Interviewer: The starting design is a nanobody against a DUF192 domain-containing protein from Halobacteria.

Target sequence: MPRIVHDGGGGDDADARVLATDVTVADSFLARARGLMFRRSFPDGSALVFPFDGAAPRTLHMVCVPFDIDAVWLRGGRVERVARLSAWTGLGRAAADVVIELPAGAADGVRAGDTVRVEDG

Starting nanobody: QLQLVESGGGLVQAGGSMRLSCAASRNIKDYIVGWHRQAPGKQRELVAKILFVWTNYADSVKGRFTISRDNTKNTVYLQMNSLKVEDTAVYYCAARNLSEVPKYWGQGTQVTVSS

Modelled complex:
Amino acid sequence: MPRIVHDGGGGDDADARVLATDVTVADSFLARARGLMFRRSFPDGSALVFPFDGAAPRTLHMVCVPFDIDAVWLRGGRVERVARLSAWTGLGRAAADVVIELPAGAADGVRAGDTVRVEDG
Amino acid sequence: QLQLVESGGGLVQAGGSMRLSCAASRNIKDYIVGWHRQAPGKQRELVAKILFVWTNYADSVKGRFTISRDNTKNTVYLQMNSLKVEDTAVYYCAARNLSEVPKYWGQGTQVTVSS
């Protein structure tokens, strides 16, 4: 079962924690374009993962997304940016080769420079 | 450190089928694995990729090619059906762990589709 794991920012892996266990991958044009649009909710423990061929600026919008989310931009497994994006109006951008969308609050404690892994656990 | 070895290429007539294999030197369950191809005089292009159970295909091969994996054998396959002369290329396997920077490539296998 795929999962999202956050390693703490100290470089020690002693306090890794699981951010999500219900992972969906959006790797097609249509899946990327829709993302979370038109969903009524985003359940706790869920994640939507957007893998890309390489690092480039990746913009997330919240058009037609009626709930807040936590967004994580990764570059080689390191957090480039983490942000809370507001329902309907949120917008965020950072260089990334993977972007992860989580329910609001799920990325609490995740900071730029931390390691976040996508793994089949 | 990860080694990828492609096999299964060769000569096939148009309309035929062929299966490529990409054998990895270790477990690849957490890797996104893709097939790319490069025809003479063209840029290398993504053909198909797989991560866990999710797959993605180039429009030019949708409905004809199928990517799959067997994690117990550390192997990813590309089943190519209804082959066209335009599918002639060197086919490369590539793999990347989403939590790491390095991308690994195989040496490639030639696929030639004759009319």

How does it sit on the target?

Designer: Its binding loops meet a patch of strands and nearby loops. CDR1 lies by target E119 and D120, CDR2 spans target P2 and V23 to S28, and CDR3 reaches target D97 and R117. Numbering is sequential along each chain, not by an antibody scheme. All structures and outcomes here are computed predictions, unverified by measurement.

Interviewer: Take that design as the parent. Would you expect L98G, in CDR3, to destabilise the complex?

Designer: Yes, it is likely to be greatly destabilised. The leucine nestles against target P51, V98 and V118, while the glycine variant has no reliable pose. Removing the side chain probably leaves that hydrophobic patch uncovered.

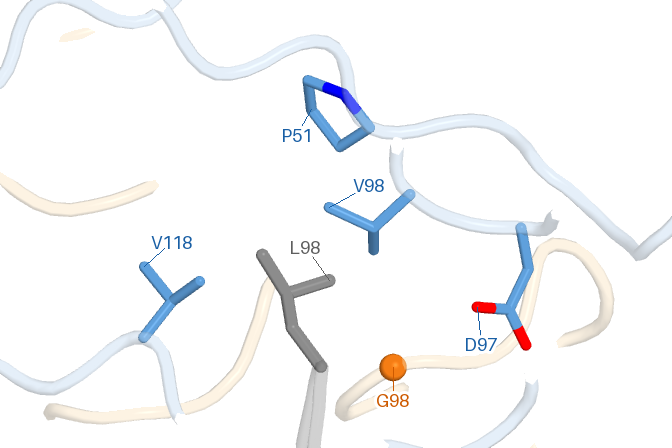
L98G overlaid on the parent's pose, with the old side chain gray, the new residue orange and target P51, D97, V98 and V118 blue. Throughout, dashed lines are the polar contacts of just the one model drawn; a bond that most other predictions lack is treated as absent in the text.

Interviewer: Is W54M, in CDR2, favourable or unfavourable for binding?

Designer: Strongly unfavourable, by prediction. Tryptophan covers target P2, V23, T24 and V25. With methionine the nanobody cannot be placed confidently, perhaps because a thin, flexible chain cannot replace a broad ring.

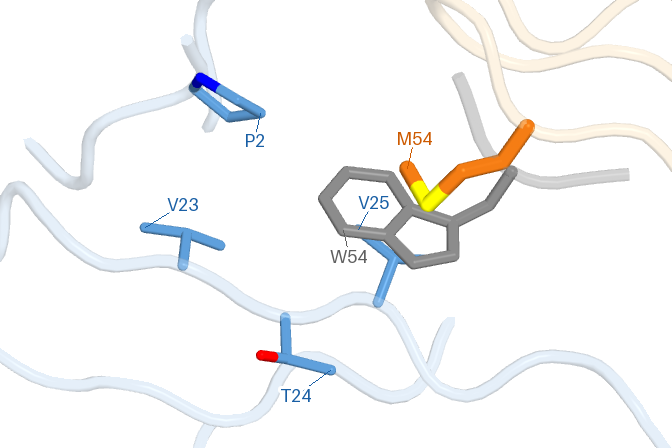
W54M beside target P2, V23, T24 and V25.

Interviewer: How would L51F, also in CDR2, change the interaction?

Designer: It would likely weaken it severely. Leucine rests on target V25, and phenylalanine yields no dependable pose. The rigid ring may be too bulky for that space.

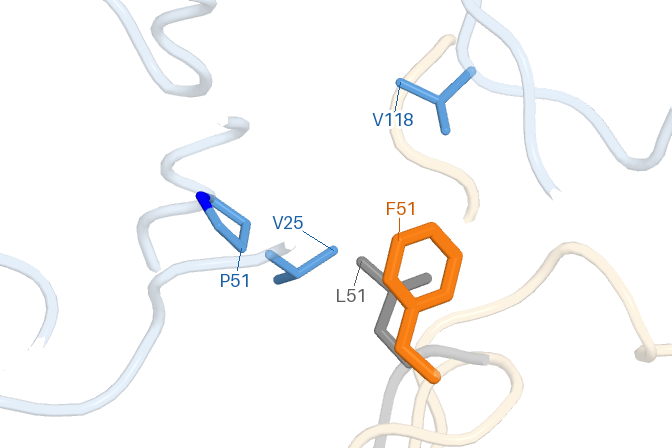
L51F with target V25, P51 and V118.

Interviewer: For binding, is the W54V variant an upgrade or a downgrade?

Designer: A large predicted downgrade, with no convincing placement. Valine is hydrophobic, but presumably too short to span target P2 and V23 to V25 as tryptophan does.

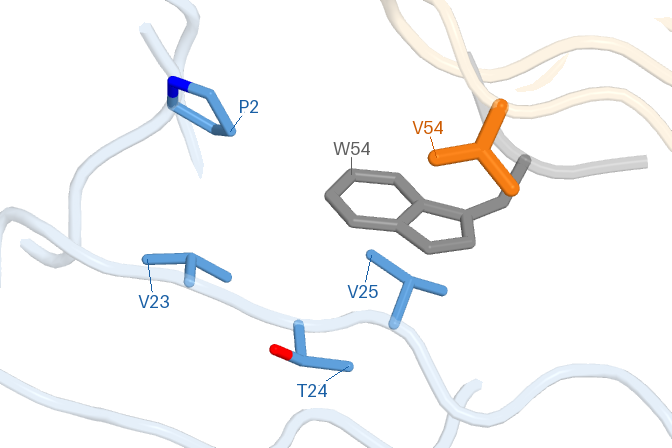
W54V beside target P2, V23, T24 and V25.

Interviewer: Would you expect F52I, in the nanobody's CDR2, to destabilise the complex?

Designer: Yes, severe destabilisation is likely. Phenylalanine lies against target P2, V118, E119 and D120, whereas isoleucine leaves the pose uncertain. That suggests hydrophobicity alone is insufficient here, and the flat ring matters.

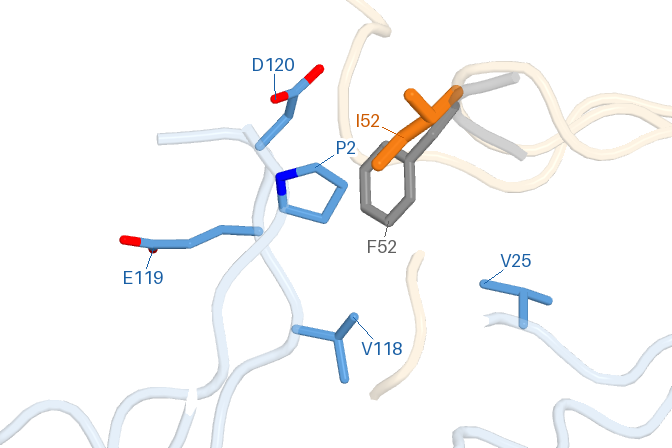
F52I overlaid on the parent's pose, near target P2, V25 and V118 to D120.

Interviewer: Is D30R, in CDR1, favourable or unfavourable?

Designer: It is predicted to be very unfavourable. Aspartate touches target E119 and hydrogen-bonds to the backbone of target D120. Arginine gives no trustworthy pose despite those acidic neighbours, so a short side chain's fit to the backbone may outweigh charge attraction.

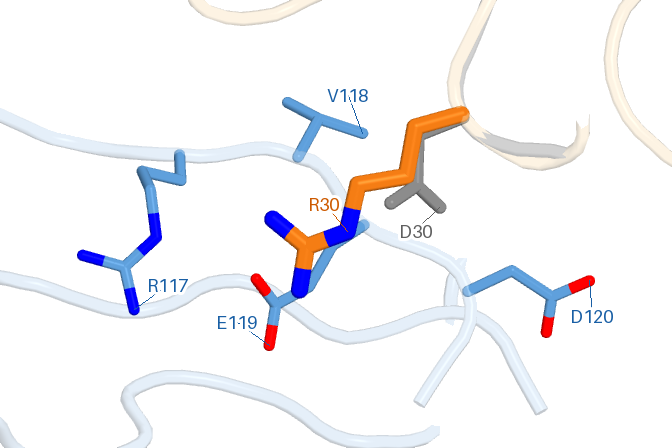
D30R overlaid on the parent's pose, near target R117 to D120.

Interviewer: How would S99N, in CDR3, change the interaction?

Designer: It would likely strengthen it, and this variant becomes the parent. Asparagine keeps serine's contact with target R117 and adds a hydrogen bond to the backbone of target V118, while its own backbone bonds to that of target G77. The longer amide plausibly reaches where serine cannot. Nearby, nanobody L98 loses contact with target P51 and V98, and nanobody L51 picks up that proline.

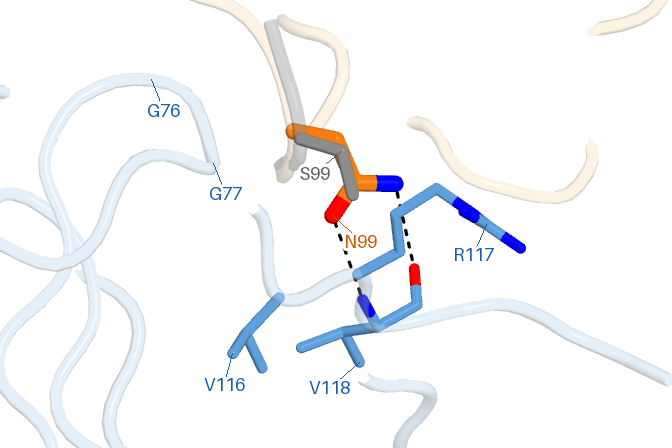
S99N with target G76, G77 and V116 to V118.

Interviewer: Is F52T an upgrade or a downgrade on this parent?

Designer: A steep downgrade is predicted, with no settled pose. Small, polar threonine probably cannot replace the ring's packing between target P2 and V118 to D120.

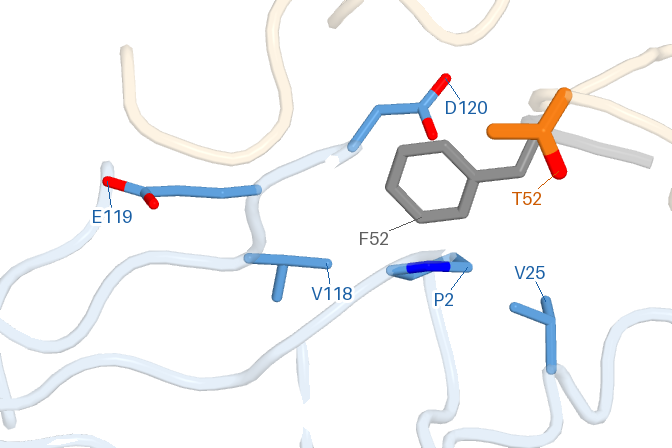
F52T among target P2, V25 and V118 to D120.

Interviewer: Would you expect N56T, in CDR2, to destabilise the complex?

Designer: Yes, likely by a lot. In this parent, asparagine leans on target S28, and threonine gives no reliable placement. Branching near the backbone might be awkward, but that modest contact does not explain so large an effect.

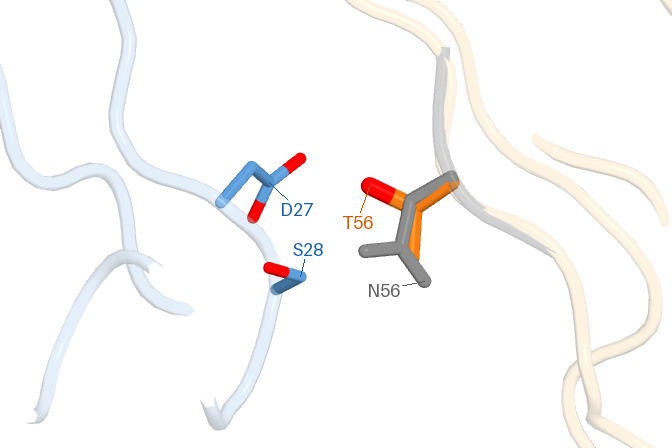
N56T overlaid on the parent's pose, beside target D27 and S28.

Interviewer: Is F52Y favourable or unfavourable?

Designer: Neither; it looks neutral in the prediction. Tyrosine retains target P2, V118 and D120, though contact with E119 goes, as does nanobody K29's hydrogen bond to the D120 backbone. Keeping the aromatic ring seems sufficient. The parent retains phenylalanine.

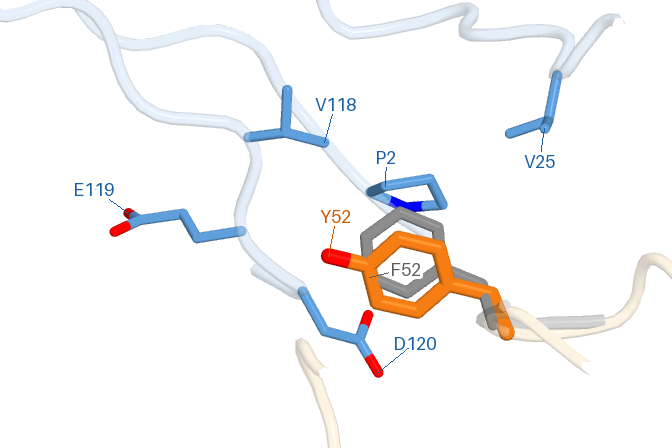
F52Y among target P2, V25 and V118 to D120.

Interviewer: How would D30G change the interaction?

Designer: It would likely weaken it. Glycine makes no lasting contact, giving up aspartate's packing against target E119 and its bond to the D120 backbone. Nanobody K29 loses its bond there too, suggesting that aspartate helps position this part of CDR1.

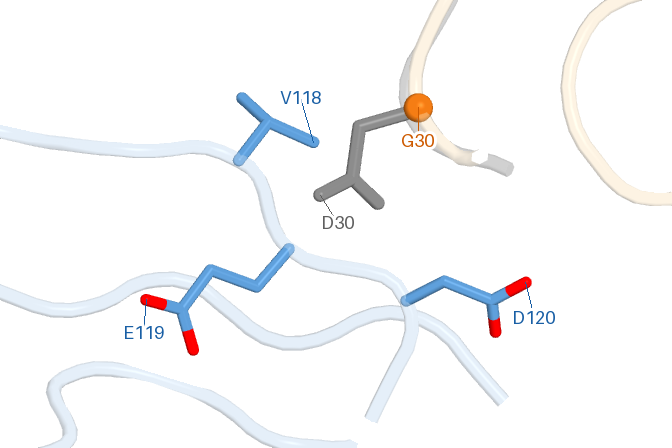
D30G with target V118, E119 and D120.

Interviewer: Is the F52P variant an upgrade or a downgrade?

Designer: A major predicted downgrade, without a credible pose. Proline lacks the aromatic face that meets target P2 and V118 to D120, and it may also distort the loop.

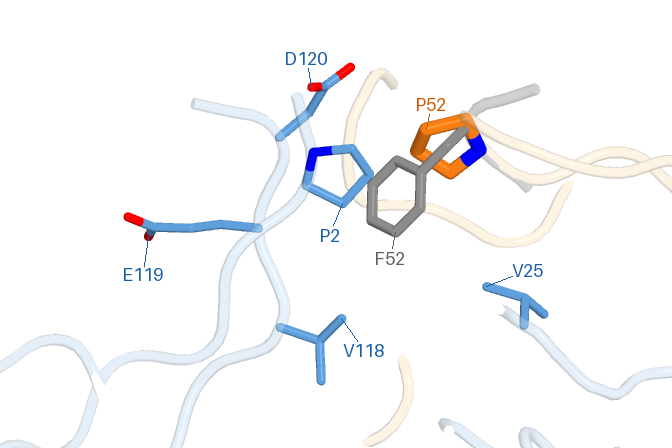
F52P overlaid on the parent's pose, near target P2, V25 and V118 to D120.

Interviewer: Would you expect F52W to destabilise the complex?

Designer: No, stability likely stays about the same. Tryptophan keeps phenylalanine's contacts and adds target V25, while nanobody L51 loses target P51. A larger aromatic apparently fits without a net gain, so the parent stands.

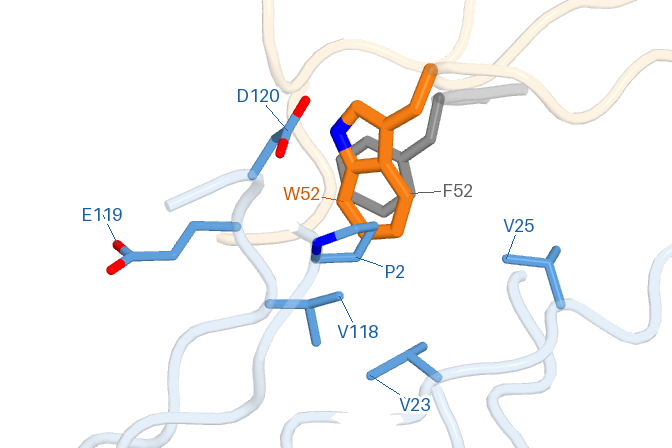
F52W among target P2, V23, V25 and V118 to D120.

Interviewer: Is F52A favourable or unfavourable?

Designer: Highly unfavourable, as modelled, and the placement becomes uncertain. A methyl group probably leaves a gap where the ring meets target P2 and V118 to D120.

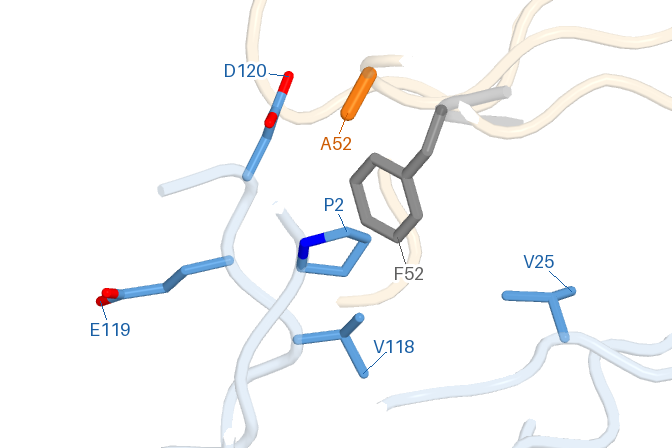
F52A among target P2, V25 and V118 to D120.

Interviewer: How would I32L, in CDR1, change the interaction?

Designer: It is expected to strengthen it, so it joins S99N in the parent. Isoleucine presses on target P51, whereas leucine only grazes the target's P51, F52 and D53. Nanobody R96 gains a hydrogen bond to the backbone of target D53, and nanobody L98 regains target V98. Nanobody K49 no longer sits near the like-charged target R32, though it loses packing against target D27, and nanobody W54 loses target V23. Moving the side chain's branch may help indirectly, by letting its neighbours settle.

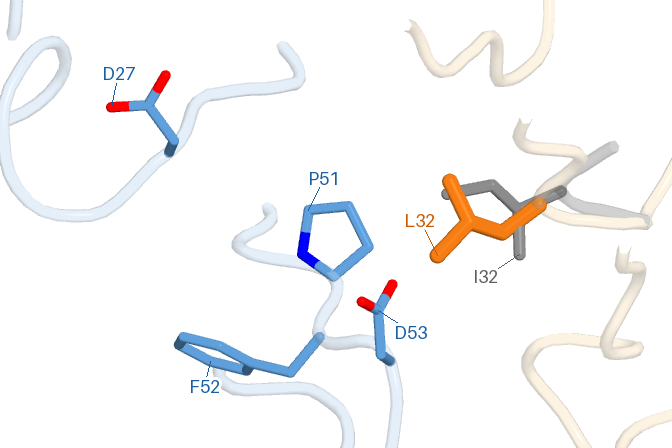
I32L with target D27, P51, F52 and D53.

Interviewer: Is the nanobody's F52D variant an upgrade or a downgrade?

Designer: A large predicted downgrade. The pose shifts, and aspartate hydrogen-bonds to the backbones of target M1 and G121. It still touches target P2 and D120 but loses V118 and E119. Nanobody L51 loses target V25 and P51, and both the new aspartate and nanobody D30 sit near the negative target D120. Lost packing and repulsion probably outweigh the new bonds.

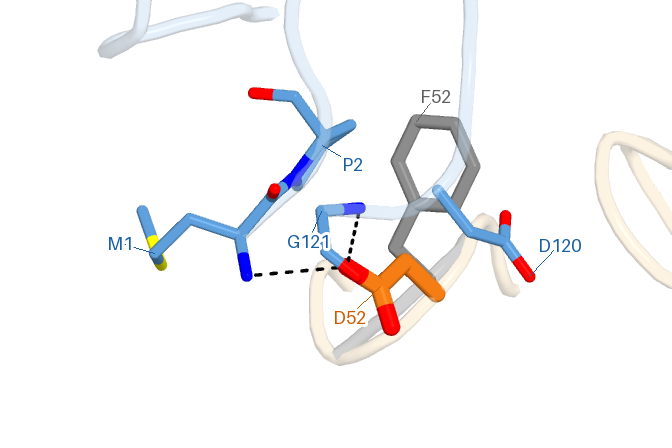
F52D with the parent overlaid on the new pose, near target M1, P2, D120 and G121.

Interviewer: Would you expect K103Y, in CDR3, to destabilise the complex?

Designer: No, stability is likely about unchanged. Lysine just brushes target D53, and tyrosine rests against it more fully. That extra contact seems to add little, and the mutation is not kept.

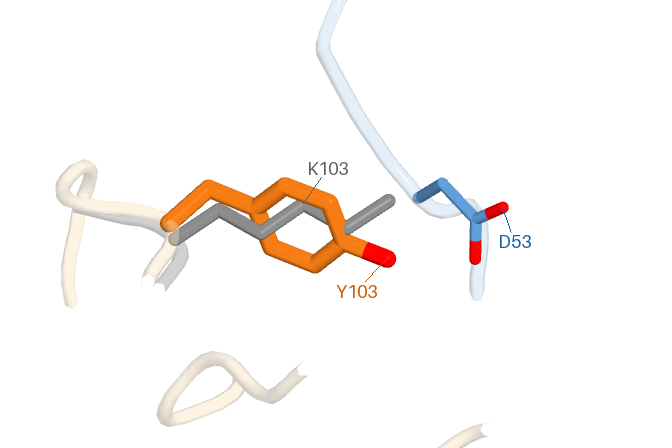
K103Y beside target D53.

Interviewer: Is W54F favourable or unfavourable?

Designer: Unfavourable, by prediction. In the current parent, tryptophan lies along target V25, A26 and D27 and hydrogen-bonds to the V25 backbone. Phenylalanine touches target T24 and V25 but has no ring NH to donate, which, with its smaller surface, may explain the loss. Nanobody K49 gains packing and a backbone hydrogen bond at target D27, but again approaches target R32.

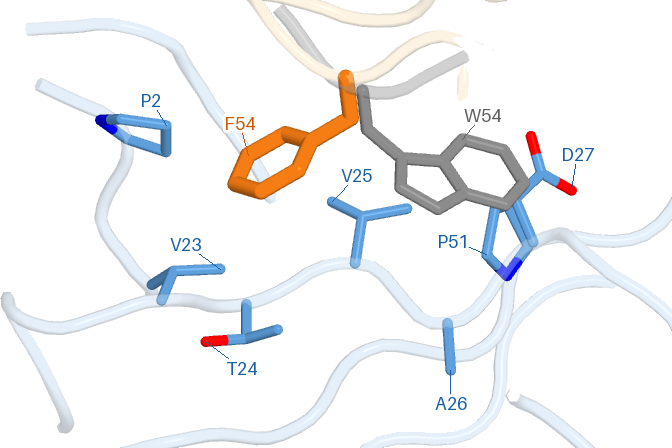
W54F with target P2, V23 to D27 and P51.

Interviewer: How would L51I change the interaction?

Designer: It likely wouldn't change it much, and leucine stays. Leucine sits against target V25 and P51, while isoleucine only skims those and D27. Nanobody W54 gains target P2, and nanobody K49 meets target D27 while nearing R32. The interface seems able to adjust around an aliphatic side chain of the same size.

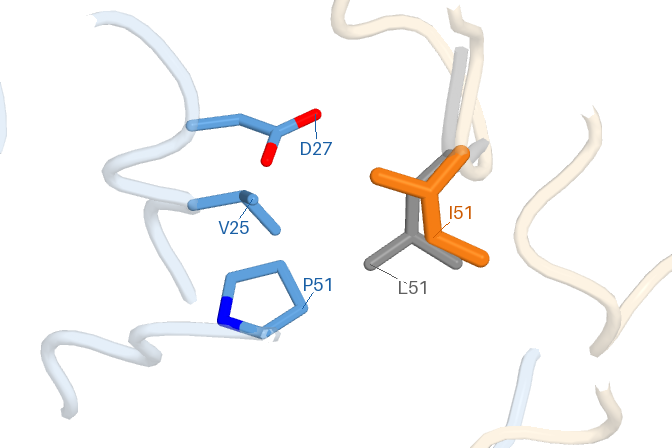
L51I with target V25, D27 and P51.

Interviewer: Which design ranks highest overall?

Designer: S99N+I32L, which is predicted to bind far better than the start and has a confidently modelled interface.

Its sequence: QLQLVESGGGLVQAGGSMRLSCAASRNIKDYLVGWHRQAPGKQRELVAKILFVWTNYADSVKGRFTISRDNTKNTVYLQMNSLKVEDTAVYYCAARNLNEVPKYWGQGTQVTVSS

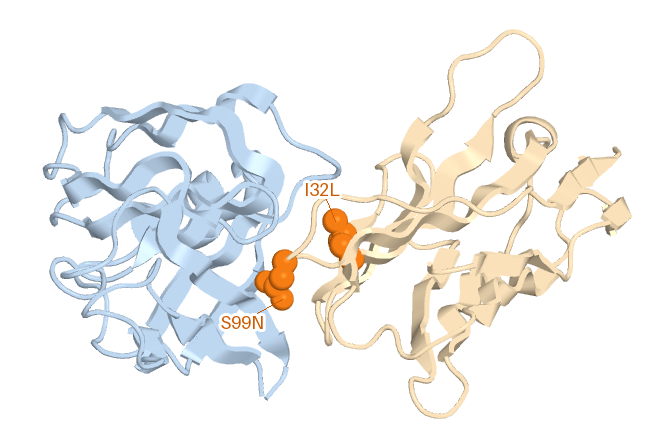
The whole S99N+I32L complex, with the target pale blue, the nanobody pale orange and the mutated side chains as orange spheres.

Interviewer: What does this target want from a binder?

Designer: The predictions favour hydrophobic packing combined with hydrogen bonds to the target's backbone. Nanobody position 52 needs an aromatic ring against target P2 and V118, with phenylalanine, tyrosine and tryptophan about equal. Position 54 prefers tryptophan along target V25, position 51 takes leucine or isoleucine, and leucine at 98 covers target V98 and V118. At 32, leucine is preferred to isoleucine.

Around that core, nanobody K29, D30, R96 and N99 bond to the target's backbone, and R96 forms a salt bridge with target D97, although no variant probes K29 or R96 directly. The predictions favour keeping aspartate at 30 and asparagine at 56 and 99. They argue against non-aromatic residues at 52, smaller side chains at 54, phenylalanine at 51, glycine at 30 or 98, and choosing arginine at 30 simply because the nearby target surface is acidic.